The target is a bacterial Rrf2 family transcriptional regulator, with this sequence: MQLSQRTLYAMRAVFELAKHKGQGPVKIAEVAKAQAIPRRFLEVILSELKQGGFVESRRGSEGGYVLGRSPEELTVAEVIEFLQGPVGPVACLSDESAVAECPLRAYCVFRGMWEQVRDALSNVYKNTTFSDLVKREEEPA

Our starting design is a minibinder of 78 residues: GILKQIFYYEQNDKYLDYMDLSKQEIYEGMEWHDLFNKAMKGELLPSEEERYKELSEKMYKKMMEGKEKMKKDELKNQ

Folding the sequences together gives this model.
Amino acid sequence: MQLSQRTLYAMRAVFELAKHKGQGPVKIAEVAKAQAIPRRFLEVILSELKQGGFVESRRGSEGGYVLGRSPEELTVAEVIEFLQGPVGPVACLSDESAVAECPLRAYCVFRGMWEQVRDALSNVYKNTTFSDLVKREEEPA
Amino acid sequence: GILKQIFYYEQNDKYLDYMDLSKQEIYEGMEWHDLFNKAMKGELLPSEEERYKELSEKMYKKMMEGKEKMKKDELKNQ
């Protein structure tokens, strides 16, 4: 299963909040505009991220959201795994329905190759922090 | 087609607001988005076809209801 739209929007939201570390709360409308996320979807996503401890809300006229985790320690893998669990390049590595519908099932000669691809992706996600992503934006080619 | 119209309709904040989606329906909208993208790539599984049809019909109904509400609001402002 590839990354869901919910997960992709969540990664954008976390990235925007990481950019503002130490600058106070960021309003939902600002995150939505900066990252091109429909506001109603973002509201639900931020609520979910709050339940997971990734963000915190602040009340009042100067309120909004802040990260609940340090962007130097928060990995892309943690956000992906919280929102959709394990992911892989093909559905049959992570979705039992896809396994049942695959005509090859247990005899698939490609499975080992797909597992290597999944592991490579996981390593990229585990080794990428949101601080890394913020730094990348600051130093374009 | 109609399915692409739903996809783009959900990208506009004003239109999305008029759909008046519950929290659960917002989740379903994002699920539909994923199924729509799978369908466009030819990757929709047979087990996903009925769910995709169900959510497509629901999202279409919500879009049409939102368009009707928007018309009513425009008439009130005249």
């Amino acid at each position: 299963m590839q990354l869901s739209q919910r997960t992709l929007y969540a990664m954008r939201a976390v990235f925007e909040l990481a950019k503002h570390k130490g600058q106070g709360p960021v309003k939902i409308a600002e995150v939505a505009k900066a990252q091109a996320i429909p506001r109603r979807f973002l509201e639900v996503i931020l609520s979910e991220l709050k339940q997971g401890g990734f963000v915190e809300s602040r009340r009042g006229s100067e309120g909004g959201y802040v990260l609940g985790r340090s962007p130097e320690e928060l990995t892309v893998a943690e956000v992906i795994e919280f929102l959709q669990g394990p992911v892989g390049p093909v559905a049959c590595l992570s979705d039992e329905s896809a396994v049942a519908e695959c005509p090859l099932r247990a005899y698939c000669v490609f499975r080992g190759m797909w597992e290597q691809v999944r592991d490579a992706l996981s390593n990229v996600y585990k080794n990428t922090t949101f601080s890394d992503l913020v730094k990348r934006e600051e130093e374009p080619a | 087609g109609i399915l692409k119209q739903i996809f783009y309709y959900e990208q506009n904040d004003k239109y999305l607001d008029y759909m008046d989606l519950s929290k659960q329906e917002i989740y379903e909208g994002m699920e539909w988005h994923d199924l729509f993208n799978k369908a466009m790539k030819g990757e929709l599984l047979p087990s996903e076809e009925e769910r995709y049809k169900e959510l497509s019909e629901k999202m279409y109904k919500k879009m049409m209801e939102g368009k009707e509400k928007m018309k009513k609001d425009e008439l009130k402002n005249q």

The site centers on a target helix bearing Arg39, Arg40, Phe41, Val44, Ile45 and Glu48, joined by Ser4, Gln5, Arg6 and Tyr9 near the target's N-terminus. The binder's third helix supplies much of the contact. Every structure and binding effect we discuss is computed, with nothing measured at the bench. We compare each mutant with the reference, meaning the best design so far.

## Asp13 to Ala

Changing the binder's Asp13 to Ala is predicted to be highly damaging. Asp13, in the second helix, hydrogen bonds to the backbone of target Arg39. Alanine's methyl group cannot do that, and the mutant has no reliable placement on the target, which suggests that this bond is an anchor.

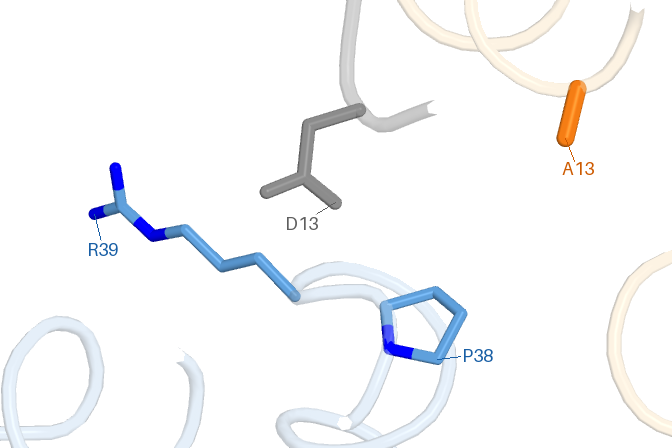
Asp13 to Ala, overlaid on the reference pose, with the old side chain gray, the new one orange, and target Pro38 and Arg39 blue. In every panel, a dashed line is a polar contact in that particular model; the text goes by what most predictions agree on, which may be fewer bonds.

## Positions 27, 30, 33 and 34

Together, Tyr27 to Met, Met30 to Trp, His33 to Tyr and Asp34 to His are computed to be very unfavorable. These third-helix residues normally span the site, with Met30 lying against target Arg6, Phe41 and Ile45. The mutant's position is uncertain. Tryptophan may be too bulky there, but we cannot separate the four effects.

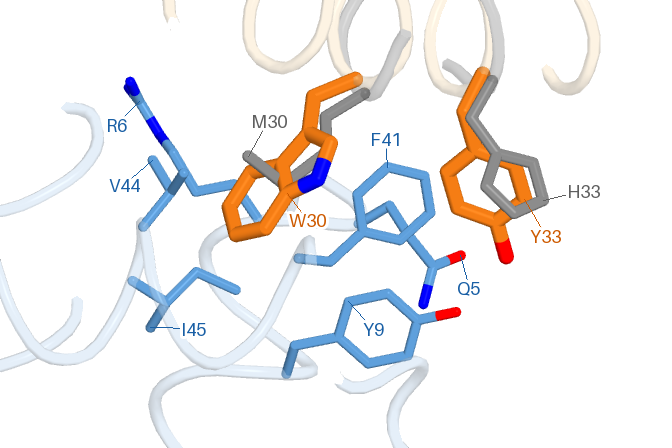
Met30 to Trp and His33 to Tyr, overlaid on the reference pose, with target residues including Gln5, Arg6, Phe41 and Ile45.

## Asn37 to Leu

Asn37 to Leu is predicted to be tolerated, with no real gain, so the reference stands. This third-helix asparagine only grazes target Gln5, and leucine finds no lasting partner. Binder Tyr27 picks up a contact with target Arg6, without evident benefit.

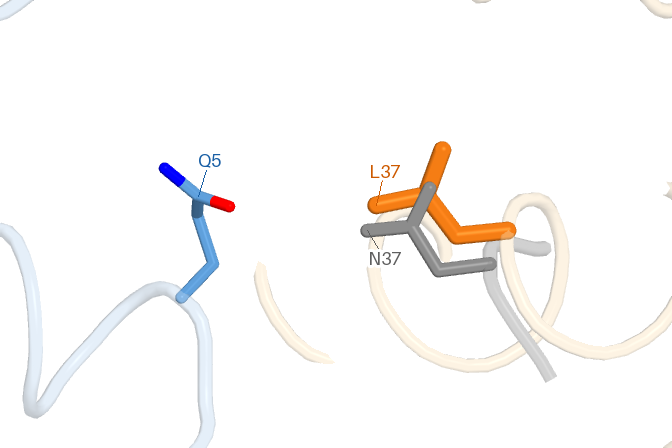
Asn37 to Leu, beside target Gln5.

## Positions 21, 23, 27 and 46

Now take Leu21 to Ile, Lys23 to Val, Tyr27 to Phe and Pro46 to Asp, a set predicted to be severely damaging. In the reference, the loop backbone at Leu21 hydrogen bonds to target Arg40, and Tyr27 rests on target Val44 and Glu48, while the other two hardly reach the target. No dependable complex emerges to tell us which mutation matters.

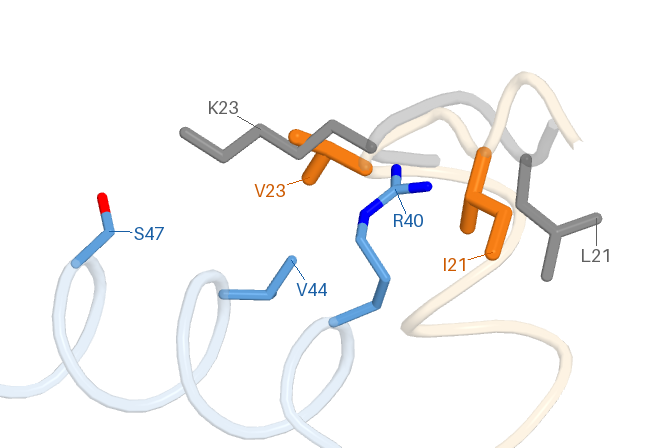
Leu21 to Ile and Lys23 to Val, overlaid on the reference pose, with target Arg40, Val44 and Ser47.

## Leu16 to Lys

The mutation Leu16 to Lys is computed to be strongly unfavorable. From the second helix, leucine covers target Arg40 and Phe41, whereas the mutant cannot be placed with confidence. Plausibly, lysine fits the aromatic ring less well and brings an unwelcome positive charge toward the arginine.

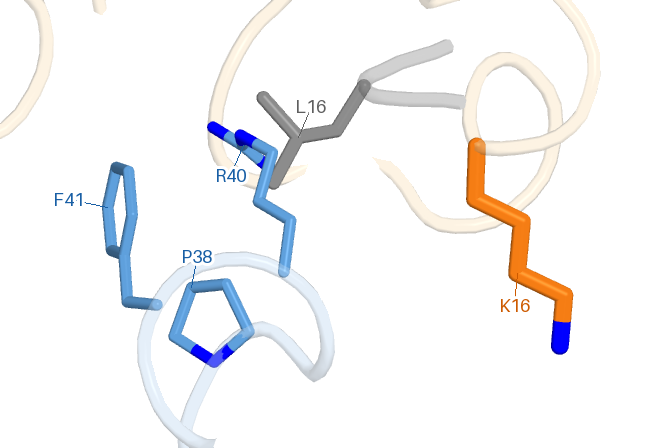
Leu16 to Lys, with target Pro38, Arg40 and Phe41.

## Gln11 to Glu

With Gln11 to Glu, the effect is predicted to be very damaging. This first-helix glutamine hydrogen bonds to target Tyr9. Glutamate has nearly the same shape, so we might suspect the cost of partly burying a charge, though we have no trustworthy complex to check.

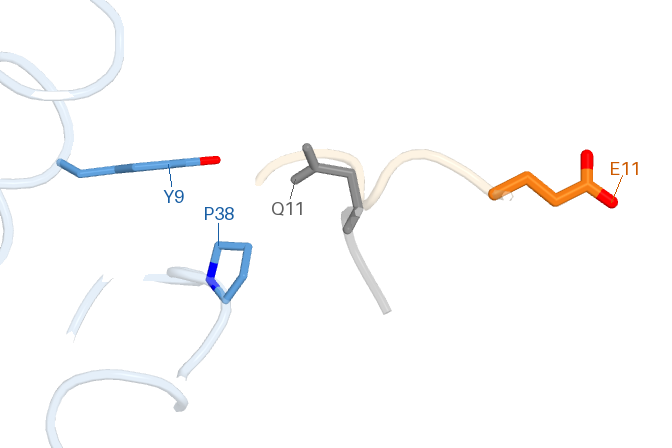
Gln11 to Glu, overlaid on the reference pose, with target Tyr9 and Pro38.

## Glu28 to Asp

Shortening Glu28 to Asp is computed to be highly unfavorable, and leaves the binding mode unresolved. Glu28 has no persistent contact with the target, so the contacts offer no explanation. Aspartate is a poorer helix former and might unsettle the third helix.

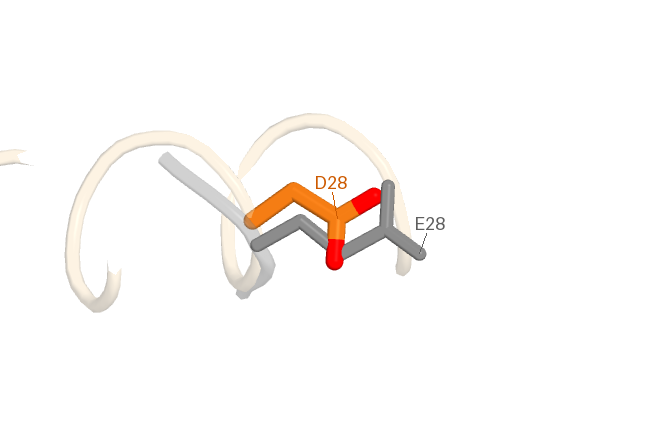
Glu28 to Asp, with no target residue near enough to draw.

## Leu16 to Trp

Enlarging Leu16 to Trp is predicted to be severely damaging. Leucine's packing against target Arg40 and Phe41 gives way to an uncertain arrangement. Since lysine and tryptophan both fare badly, this spot probably needs a compact shape as well as nonpolar character.

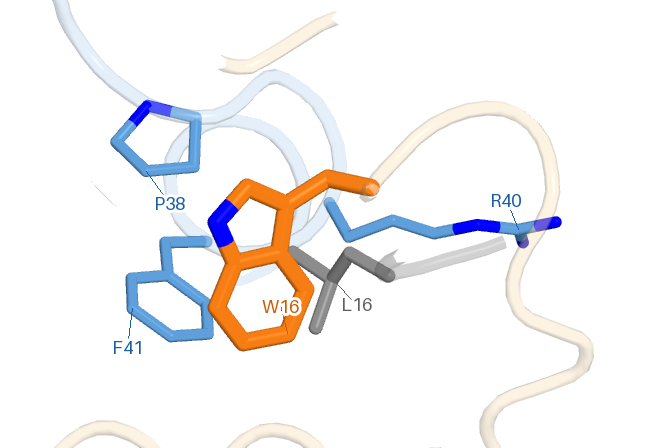
Leu16 to Trp, with target Pro38, Arg40 and Phe41.

## Positions 13, 26, 27 and 45

The mutant combining Asp13 to Phe, Ile26 to Val, Tyr27 to Trp and Leu45 to Val is computed to be unfavorable. It removes the side chain that bonds to target Arg39, trims those meeting target Phe41 and Ala98, and enlarges the ring beside target Val44. Any of these could contribute, and the modelled placement is doubtful.

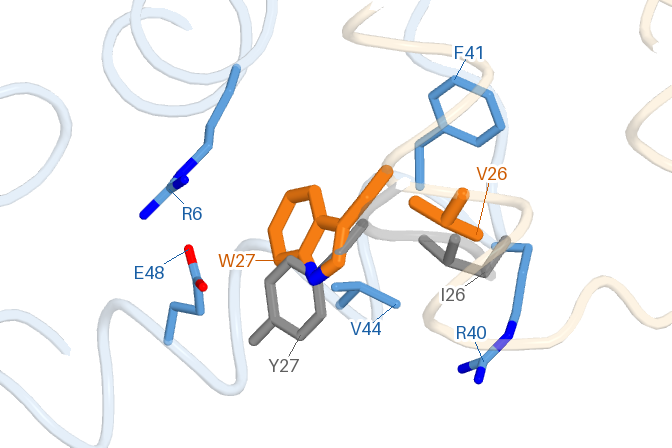
Ile26 to Val and Tyr27 to Trp, with target Arg6, Arg40, Phe41, Val44 and Glu48.

## Positions 16, 26, 33 and 47

Next come Leu16 to Ala, Ile26 to Lys, His33 to Ile and Ser47 to Lys, jointly predicted to be damaging. In the reference, Leu16 and Ile26 both lean on target Arg40 and Phe41, His33 meets target Gln5, and Ser47 bonds to target Glu101. Thinner nonpolar cover and added positive charge are possible causes, but the mutant gives no convincing complex.

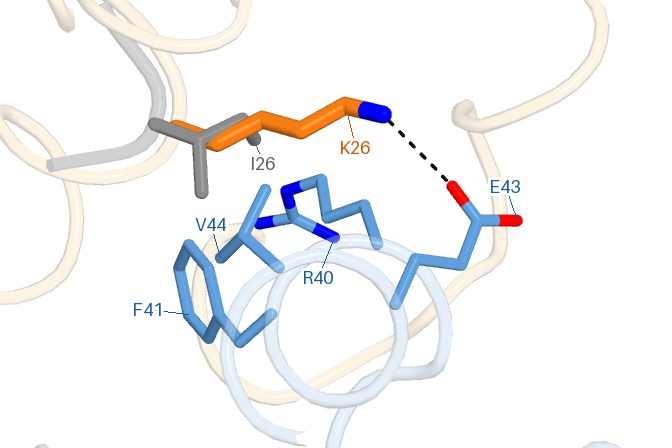
Ile26 to Lys, with target Arg40, Phe41, Glu43 and Val44.

## Gln11 to Met

Gln11 to Met is predicted to be tolerated, about level with the starting design, which remains our reference. Methionine trades the hydrogen bond to target Tyr9 for packing against target Pro38, and binder Ser47 loses a bond to target Glu101. The Tyr9 bond thus looks replaceable, which fits the idea that glutamate's trouble is its charge.

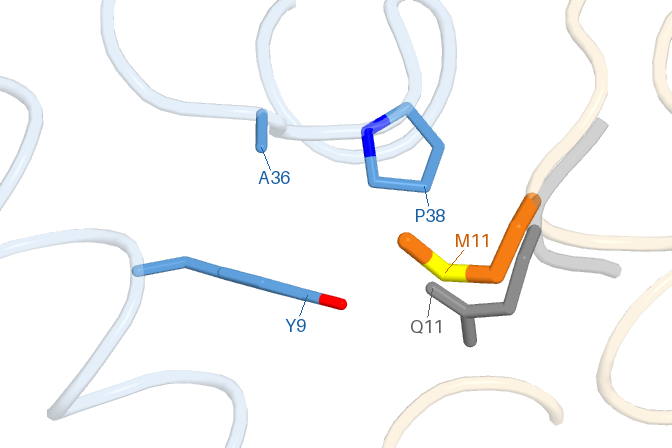
Gln11 to Met, with target Tyr9, Ala36 and Pro38.

## His33 to Asn

Changing His33 to Asn is predicted to be advantageous, and this mutant becomes the reference. Histidine simply rests against target Gln5, while asparagine keeps that contact and adds a hydrogen bond, as its amide is well suited to do. Binder Asp13 also gains packing against target Arg39. Both additions may help.

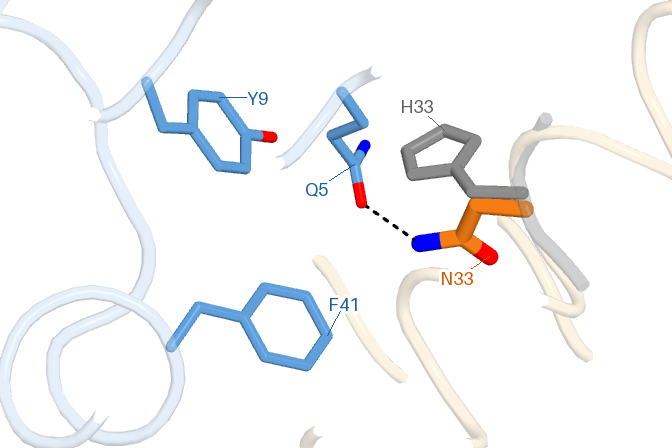
His33 to Asn, with target Gln5, Tyr9 and Phe41.

## Glu10 to Leu

On that background, Glu10 to Leu is computed to be favorable, and we carry it forward. Either side chain reaches from the first helix to target Phe41, so the partner is unchanged. The likely difference is chemical, since a hydrocarbon suits a phenyl ring better than a carboxylate that prefers water.

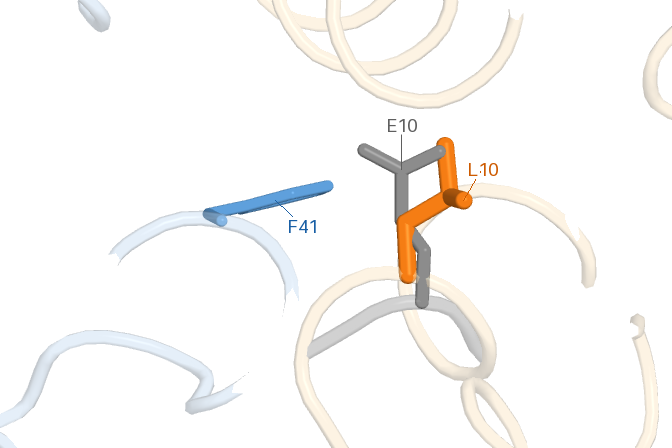
Glu10 to Leu, beside target Phe41.

## Positions 26, 33, 37 and 45

Adding Ile26 to Leu, Asn33 to Met, Asn37 to His and Leu45 to Pro is predicted to be advantageous, so all four enter the reference. Leu26 keeps isoleucine's target partners, Arg40, Phe41 and Val44. Met33 gives up the hydrogen bond to target Gln5 but still lies against it, and now reaches Phe41. His37 just brushes Gln5, and loop position 45 has no stable contact immediately before or after the change.

Elsewhere, binder Tyr27 gains a hydrogen bond to the backbone of target Val44, and binder Met30 gains contact with target Tyr9. Fuller packing around Phe41 is a reasonable explanation, although no single mutation can take the credit.

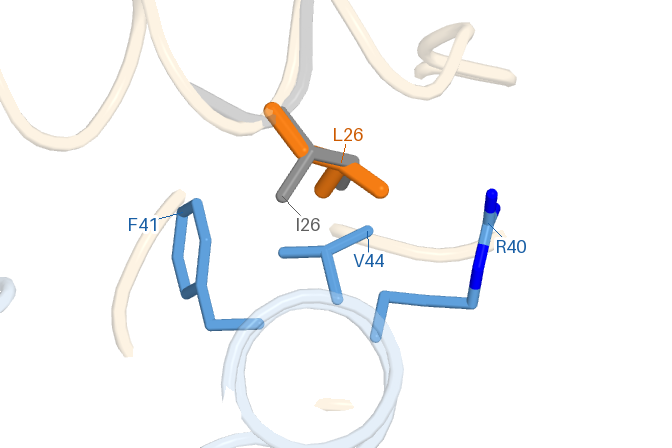
Ile26 to Leu, with target Arg40, Phe41 and Val44.

## Asp13 to Val

Against this new reference, Asp13 to Val is computed to be unfavorable. The hydrogen bond to the backbone of target Arg39 disappears, and valine makes no consistent contact in exchange. As with alanine, a nonpolar side chain seems unable to stand in for the hydrogen bond acceptor.

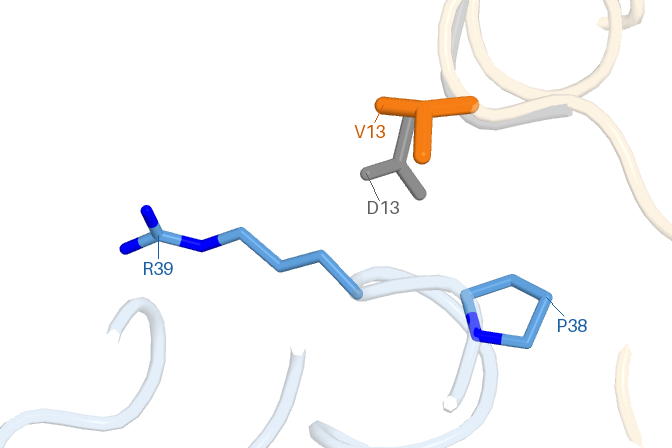
Asp13 to Val, with target Pro38 and Arg39.

## Positions 10, 11, 26 and 30

The combination of Leu10 to Ala, Gln11 to Ile, Leu26 to Trp and Met30 to Tyr is predicted to be highly damaging. Leu10, Leu26 and Met30 all touch target Phe41 in the reference, and Gln11 bonds to target Tyr9. The mutant has no well-defined placement. Shrinking one neighbor of Phe41 while enlarging two may spoil the fit, but the effects are entangled.

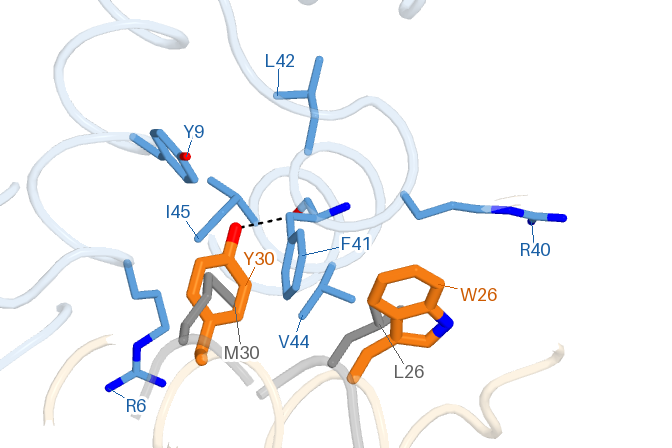
Met30 to Tyr and Leu26 to Trp, with target residues including Tyr9, Arg40, Phe41, Val44 and Ile45.

## What the target wants

The best design overall differs from the start by Glu10 to Leu, Ile26 to Leu, His33 to Met, Asn37 to His and Leu45 to Pro. It is computed to be far more favorable than the start, with a confidently predicted interface.

Here is its sequence: GILKQIFYYLQNDKYLDYMDLSKQELYEGMEWMDLFHKAMKGELPPSEEERYKELSEKMYKKMMEGKEKMKKDELKNQ

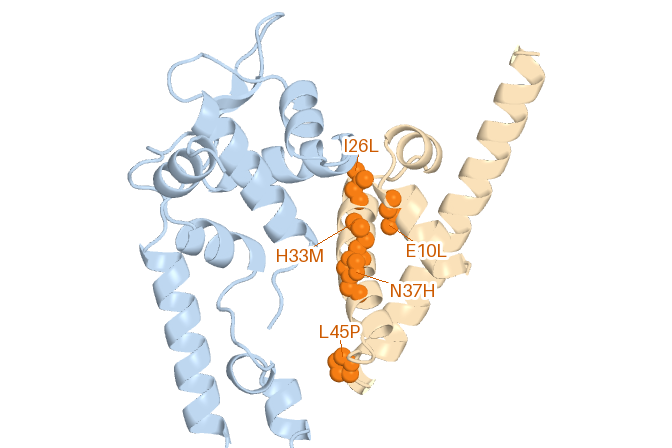
The whole final complex, with the target pale blue, the binder pale orange, and side chains that differ from the start as orange spheres.

The predictions favor surrounding target Phe41 with medium-sized nonpolar side chains: leucine at binder positions 10, 16 and 26, and methionine at 30 and 33. Beside that cluster, binder Lys23 and Tyr27 cover target Val44, and Tyr27 hydrogen bonds to that residue's backbone and to target Glu48.

They also favor a polar rim, especially binder Asp13 bonding to the backbone of target Arg39. The best design keeps bonds from Asp34 to the backbone of target Gln5 and from the Leu21 backbone to target Arg40, though neither is tested alone. Binder position 11 accepts glutamine or methionine, and position 37 appears permissive.

What the predictions discourage in the binder is glutamate at 10 or 11, a nonpolar residue at 13, lysine or tryptophan at 16, and aspartate at 28, even though that position lacks a target partner. Large aromatics at 26 and 30 also look risky, but that warning rests only on combined mutations.